# Reshaping a minibinder for a Bacteroidota NUDIX hydrolase

The starting design was a helical minibinder of 72 residues, modelled against a NUDIX hydrolase from Bacteroidota.

Target sequence: MEINRFTIRVYGLLINSSGEVLLSHEKMPHLHFTKFPGGGLEFGEGTRECLEREFMEETGLRVQVKEHLYTTDFFQPSAFNKGDQLMAIYYRVEPMDDCSQLSLEEREISVNGKIETLRFFWEKVNSFDINLLSFPIDKIVARKFLLGLED

Starting binder: QEKREELERELDIIASNGLPDPDSEDFKKFAEDLKENFTPEELASFMAEYAEKYDDEDTRRFLSFLLDFILR

Folding the sequences together gives this model.
């Protein structure tokens, strides 16, 4: 297999004053997943700008990007997007808007011309169930920064 | 046709976030979604076509675990 491209994704851990972290749930026609909010880095922006843009686009919240938490330091190829190598970058974020402005209702979004649903929910950090997260990289971050566990 | 194309796109999206370890509960959840939405015949057809398209170790390993789970 020949790798010739990077996919760079940026994610944010947003914890509200009630000690709850924000998660997103996406439902596609056949598959669904839960992850930290964020998305792909675009040309012409830095990782902080990317995360601010993604949070505004997805949640409508302005956020301030705080400390860097984690960047993947192992090789992660994409099994279905041949030629791609994944790099994931995580920051802590703080809301600049009142979190009550965020709708928790499912809404339809258009992804590559197809309709999918997006829903946000708050999950208590002190009883966080790591199995809510669908992706192993998110689990690494949650273990270290939500559960306070060493890898 | 359309169902198969949708599945391929969905798998590409999931892969761009890092595929779960086949031994994990996360893999099991994705596999359960596939069993709920597709017949074994549909899945076998998709897997055969996908294996022909992508001949590498990661793809074979993923498809092997998926097949084992579906046949259980």
């Amino acid at each position: 297999m020949e790798i010739n491209r990077f996919t760079i994704r940026v994610y944010g851990l947003l914890i509200n004053s009630s000690g709850e972290v924000l998660l997103s749930h996406e439902k596609m026609p056949h598959l669904h997943f839960t992850k930290f909010p964020g998305g792909g880095l675009e040309f012409g922006e830095g990782t902080r700008e990317c995360l601010e843009r993604e949070f505004m686009e997805e949640t409508g919240l302005r956020v301030q990007v705080k400390e860097h938490l984690y960047t993947t330091d192992f090789f992660q190829p994409s099994a279905f997007n041949k030629g791609d190598q994944l790099m994931a970058i995580y920051y802590r974020v703080e809301p600049m808007d009142d979190c009550s402005q965020l709708s928790l209702e499912e809404r339809e979004i258009s992804v590559n011309g197809k309709i999918e649903t997006l829903r946000f929910f708050w999950e208590k950090v002190n009883s966080f169930d790591i199995n809510l997260l669908s992706f192993p990289i998110d689990k690494i971050v949650a273990r270290k920064f939500l559960l306070g566990l060493e890898d | 046709q359309e169902k198969r194309e949708e599945l391929e796109r969905e798998l590409d999206i999931i892969a761009s976030n890092g595929l779960p370890d086949p031994d994990s509960e996360d893999f099991k959840k994705f596999a359960e979604d596939l069993k709920e939405n597709f017949t074994p015949e549909e899945l076998a057809s998709f897997m055969a076509e996908y294996a022909e398209k992508y001949d590498d170790e990661d793809t074979r390993r993923f498809l092997s675990f998926l097949l084992d789970f579906i046949l259980r």

The binder's first helix supplied much of the interface, reaching from the target's M28 to L31 loop across to its F80 and F135. The second helix also met that loop, while the later helices touched target F80 and K82.

All structures and binding effects here are computed, and would need experiments to confirm them. Each mutant was built from, and compared with, the best design so far, called the template.

## G to V at position 18

Binder G18 sat in a loop, grazing target Q76, L86, F135 and P136. Modelled with the target, the valine mutant was seemingly a much weaker binder. It had no reliable pose, perhaps because a branched side chain needed more room or restricted the loop's turn.

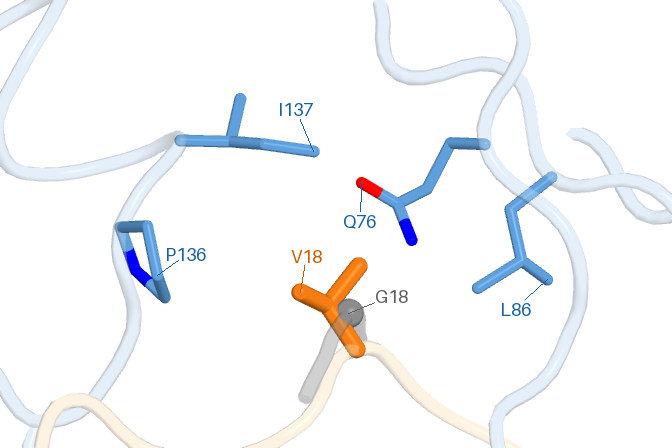
G to V at position 18, with the old residue gray, the new one orange, and target Q76, L86, P136 and I137 blue. Throughout, dashed lines are the polar contacts of just the one model drawn; a bond that most other predictions lack is treated as absent in the text.

## E to R at position 2

In the binder's first helix, E2 formed a salt bridge with target K114. Arginine was predicted to be detrimental to binding. The mutant's placement was uncertain, but reversing the charge plausibly turned attraction into repulsion.

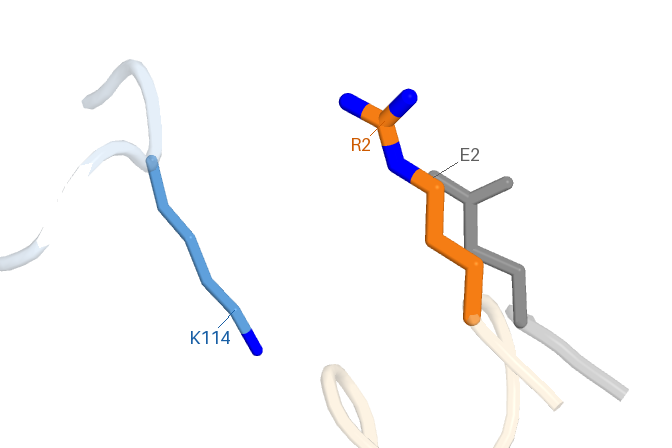
E to R at position 2, beside target K114.

## I to L at position 13

Further along that helix, I13 rested against target M28 and F33. With leucine, predicted binding deteriorated sharply, and no convincing pose emerged. The two side chains differ only in branching, which suggests a site sensitive to shape.

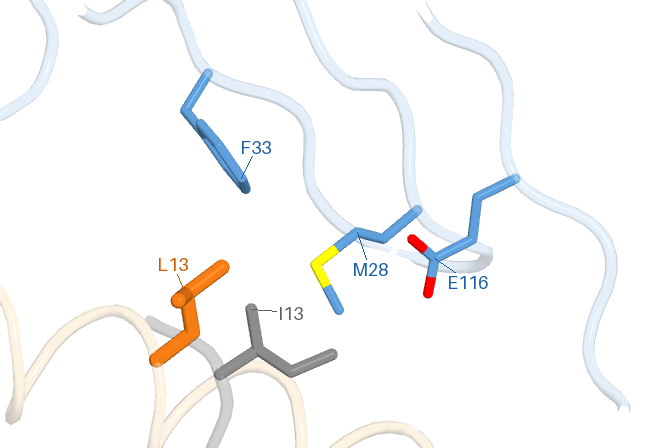
I to L at position 13, with target M28, F33 and E116.

## K to R at position 3, N to L at 17, Y to A at 54

Binder K3 touched target H30, N17 hydrogen-bonded to target Y11 and met F135, and Y54 leaned on target K82. The triple mutant was modelled as a weaker binder, with no dependable placement. Losing a polar bond or an aromatic surface could have mattered, but the effects could not be separated.

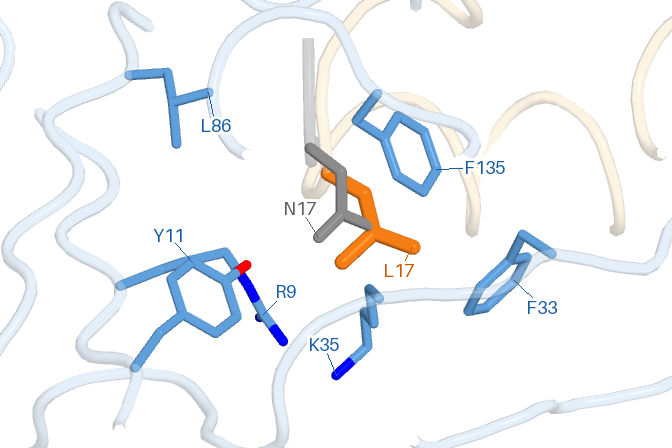
N to L at position 17, with target residues including Y11, F33 and F135.

## P to M at position 20

The binder's loop residue P20 only brushed target S134 and P136. Methionine was predicted to be highly beneficial, and this mutant replaced the starting design as the template.

M20 packed against target L31 and F135, and the binder shifted. Its R9 reached target M28, I13 reached target F80, and S24 bonded to the backbone of target L133. Binder A15 and L19 left target F80, and E10 left target P29. A long, flexible side chain probably found hydrophobic surface beyond proline's reach, though the rearrangement may also have contributed.

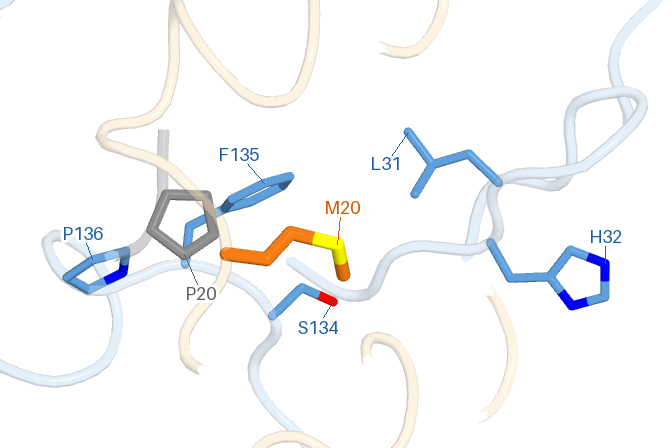
P to M at position 20, with target L31, H32, S134, F135 and P136.

## D to S at position 26

In the new pose, D26 of the binder's second helix lay against target H32 and F33 and hydrogen-bonded to T34 and S134. With serine, computed binding fell far below the template's.

Of those partners, serine kept only S134. Binder D21 also lost its contacts with target S134 and K139, and S24 its bond to target L133. The shorter, uncharged side chain apparently could not sustain this polar network.

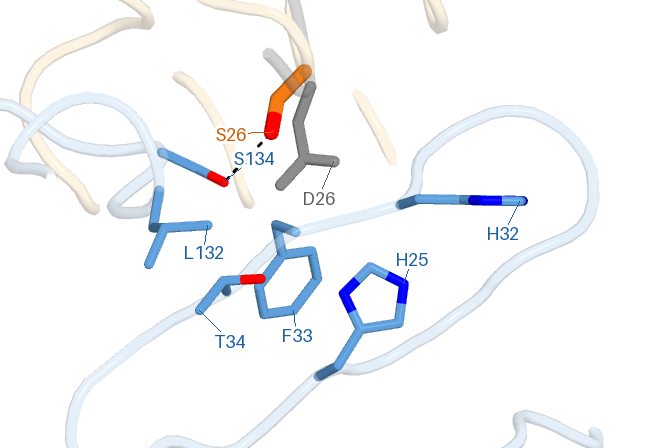
D to S at position 26, near target H32, F33, T34 and S134.

## S to I at position 16, F to V at 30, N to Y at 37

Binder S16 touched target S78 and A79, F30 covered target H30 and L31, and N37 also met H30. In the model, this mutant appeared to bind far more weakly and could not be placed reliably. Crowding at positions 16 or 37 and lost packing at 30 were all possible causes.

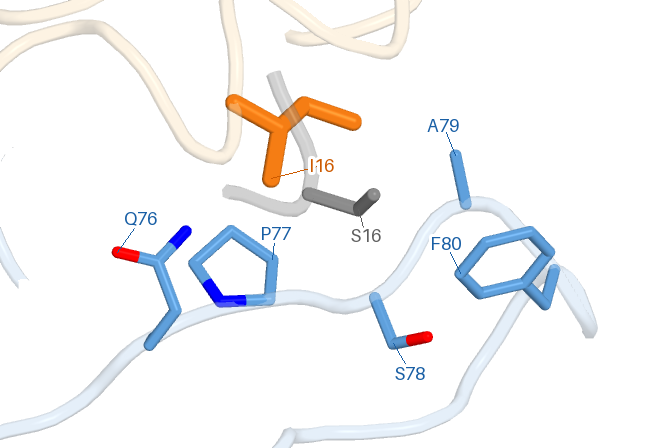
S to I at position 16, overlaid on the template's pose beside target Q76 through F80.

## D to A at position 33

On the binder's second helix, D33 touched and hydrogen-bonded to target H30. Alanine was computed to benefit binding and was carried forward.

A33 still touched target H30, which now formed a hydrogen bond with binder E10. Removing a competing carboxylate may have freed the histidine for a better partner.

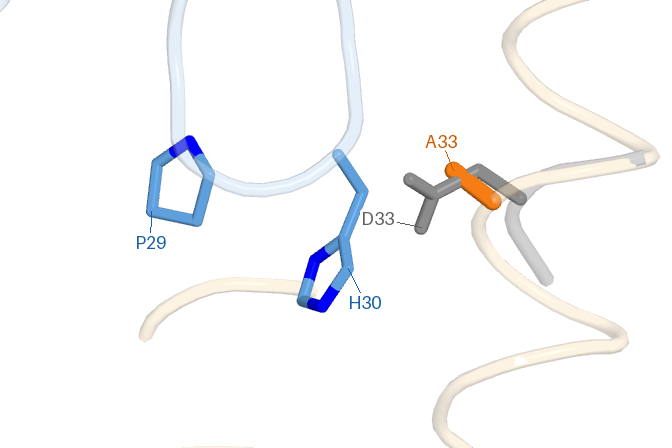
D to A at position 33, with target P29 and H30.

## A to F at position 15

Binder A15, in the first helix, hydrogen-bonded through its backbone to target Q76. Phenylalanine lowered predicted binding relative to the template.

Both the new ring and binder Y54 settled against target F80, but binder I13 lost that contact, and S24 lost its bonds to target L133 and K139. The added bulk seemingly disrupted more than it contributed.

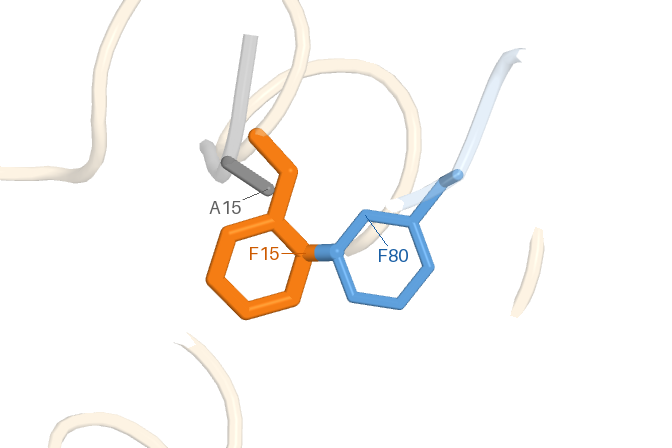
A to F at position 15, beside target F80.

## E to D at position 8, D to Q at 26, F to Y at 30

Binder E8 had no lasting target contact, D26 engaged target H32, T34 and S134, and F30 lay on target H30 and L31. The combined mutant was modelled as a much weaker binder without a trustworthy pose. Losing D26 would fit the earlier serine result, although the other substitutions could share the blame.

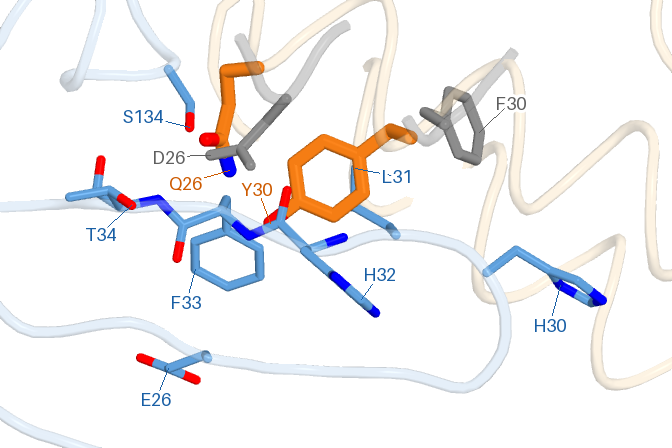
D to Q at position 26 and F to Y at 30, overlaid on the template's pose near target H30 through T34 and S134.

## I to V at position 13, N to H at 17, K to R at 53

Binder I13 contacted target M28, L31, F33 and F80, N17 met target F135, and K53, in the third helix, had no regular partner. Together the substitutions were predicted to be beneficial, and all three entered the template.

V13 kept its neighbours except F80, H17 stayed on F135, and R53 remained unengaged. Binder S16 gained a hydrogen bond to the backbone of target F80, while M20 left target F135. The first helix may have seated more comfortably, but no single substitution could be credited.

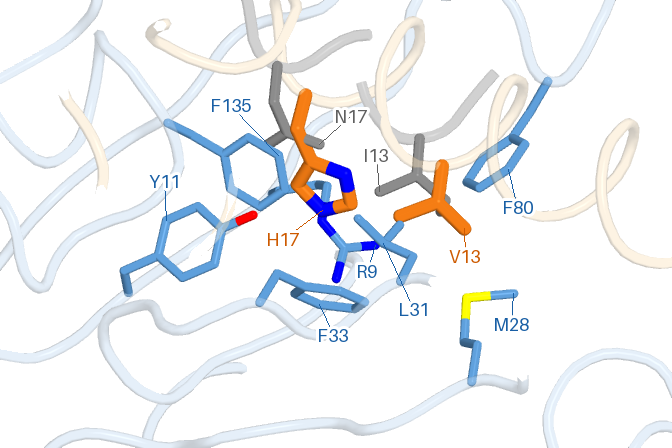
I to V at position 13 and N to H at 17, with target M28, L31, F33, F80 and F135.

## S to A at position 16

Binder S16 now hydrogen-bonded to the backbone of target A79 and F80 and nestled against F80. With alanine, predicted binding deteriorated. A16 merely skimmed target F80 and L86, suggesting that the serine hydroxyl had helped hold the target's loop.

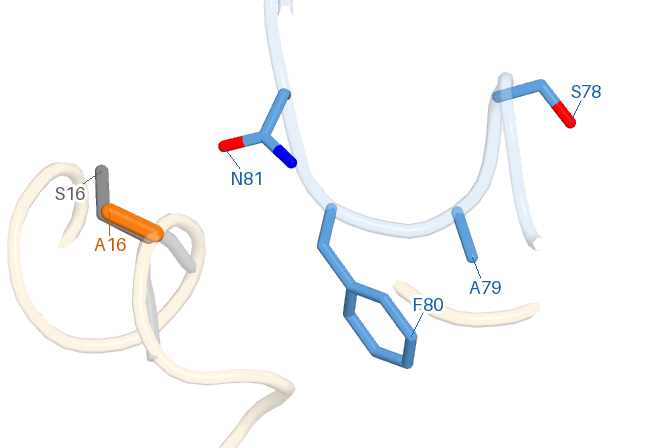
S to A at position 16, alongside target S78, A79, F80 and N81.

## D to Q at position 58

D58, in the binder's fourth helix, made no consistent contact with the target. The modelled glutamine mutant seemed to bind about as well as the template and was not kept. Q58 hydrogen-bonded to target Q76, but a peripheral bond may do little more than replace one with water.

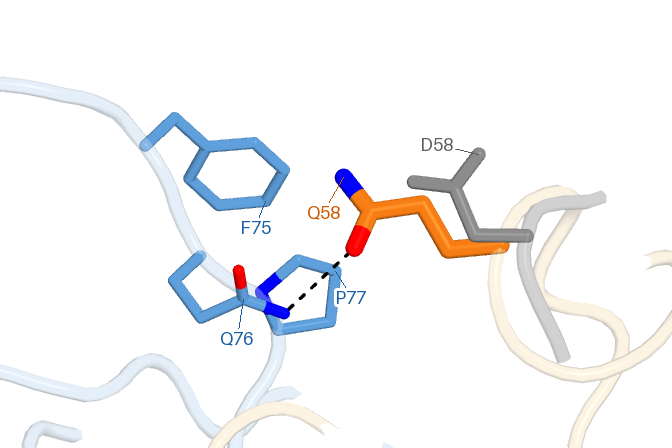
D to Q at position 58, with target F75, Q76 and P77.

## N to D at position 37

At the end of the binder's second helix, N37 rested on target H30. Aspartate was computed to be detrimental.

D37 added a hydrogen bond to that histidine, while binder S16 lost its bond to target F80. As at position 33, a further acid near target H30 may have been unwelcome.

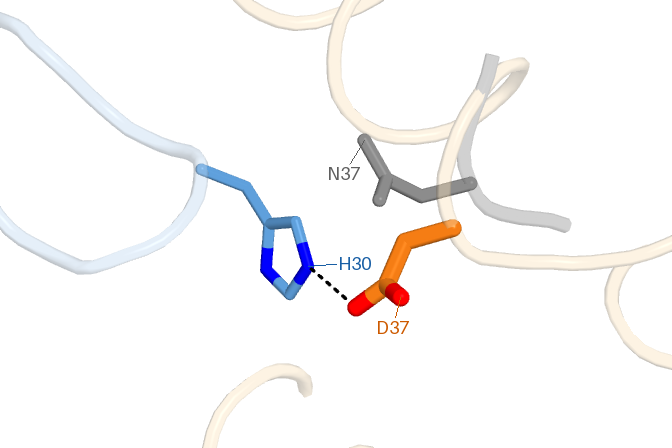
N to D at position 37, beside target H30.

## E to R at position 10

In the binder's first helix, E10 lay against target M28, H30 and L31, bonding to the backbone of the latter two and to the H30 side chain. With arginine, predicted binding dropped steeply, and the pose became uncertain. Backbone NH groups suit an acceptor such as glutamate, a role arginine presumably could not fill.

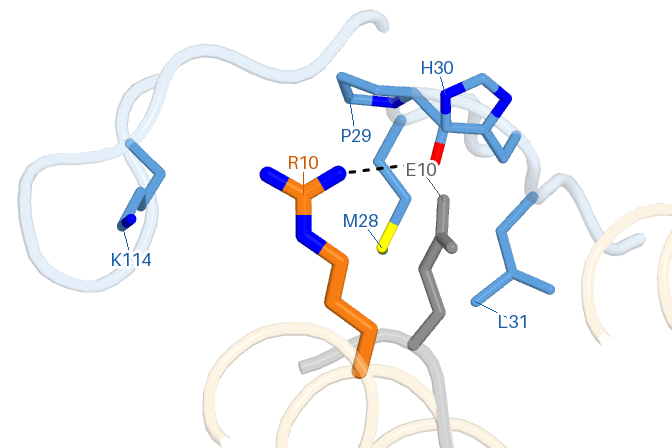
E to R at position 10, with target M28 through L31 and K114.

## E to L at position 10

Leucine was also substituted for binder E10, at the same contact with target M28, H30 and L31. This mutant was modelled as a far weaker binder, again with no secure placement. Since a neutral side chain also fared badly, the missing hydrogen bonds were a likelier common cause than added positive charge.

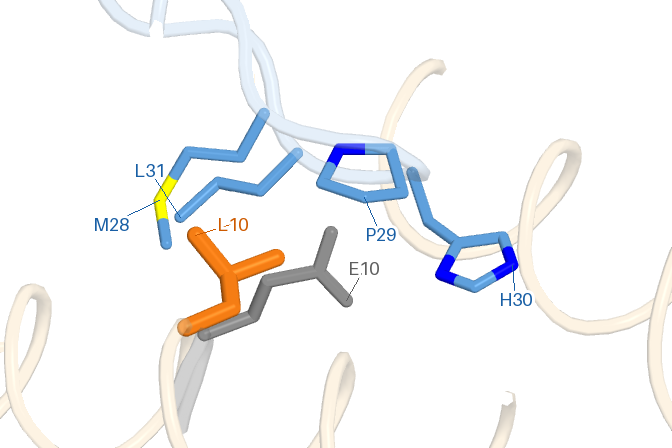
E to L at position 10, overlaid on the template's pose beside target M28 through L31.

## L to H at position 19

The binder's loop residue L19 made only glancing contact with target F135 and P136. Histidine was predicted to harm binding.

H19 leaned on target P136 and binder H17 bonded to target Y11, but S16 lost its bond to target F80. That bond had also vanished with aspartate at position 37, hinting that it outweighed the new contacts.

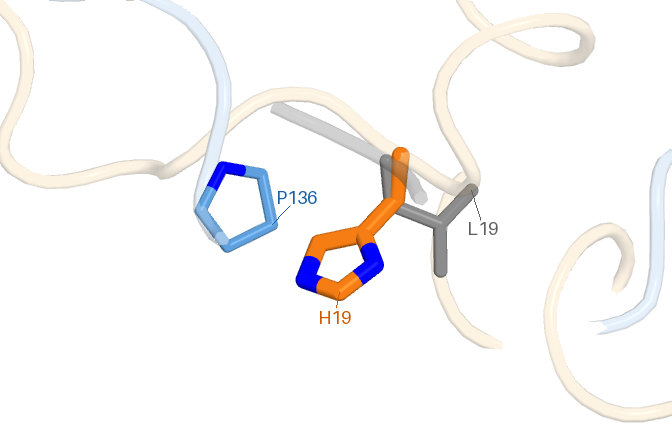
L to H at position 19, beside target P136.

## The resulting design and what the target favors

The best design carried P to M at position 20, D to A at 33, and the joint substitutions I to V at 13, N to H at 17 and K to R at 53. It had a confidently modelled interface and was predicted to bind far better than the starting design.

Final binder: QEKREELERELDVIASHGLMDPDSEDFKKFAEALKENFTPEELASFMAEYAERYDDEDTRRFLSFLLDFILR

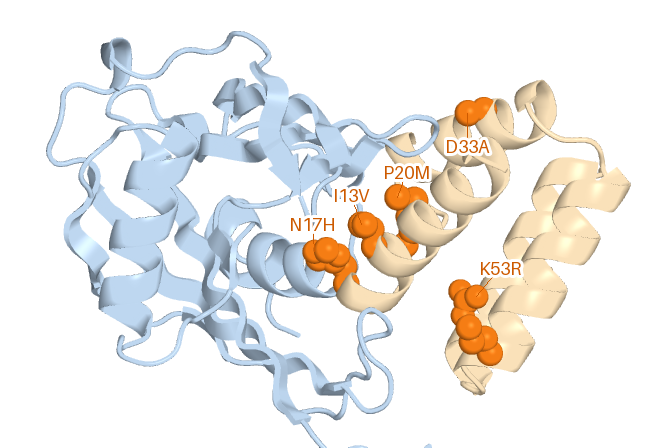
The final complex, with the target pale blue, the binder pale orange and the substituted side chains as orange spheres.

The predictions favor hydrophobic cover over target M28, L31 and F33, supplied by binder V13, I14, M20 and F30, with methionine at 20 the clearest single gain. Around that patch they favor specific polar anchors: glutamate at 10 for the backbone of target H30 and L31, aspartate at 26 for target T34 and S134, and serine at 16 for the backbone of target A79 and F80. Binder positions 33 and 37, beside target H30, did better uncharged.

The predictions argue against replacing those anchors, or introducing phenylalanine at 15 or histidine at 19. In the starting pose they also disfavored valine at 18, leucine at 13 and arginine at 2. An extra contact was not enough in itself, and the predictions generally favor leaving the anchoring hydrogen bonds undisturbed.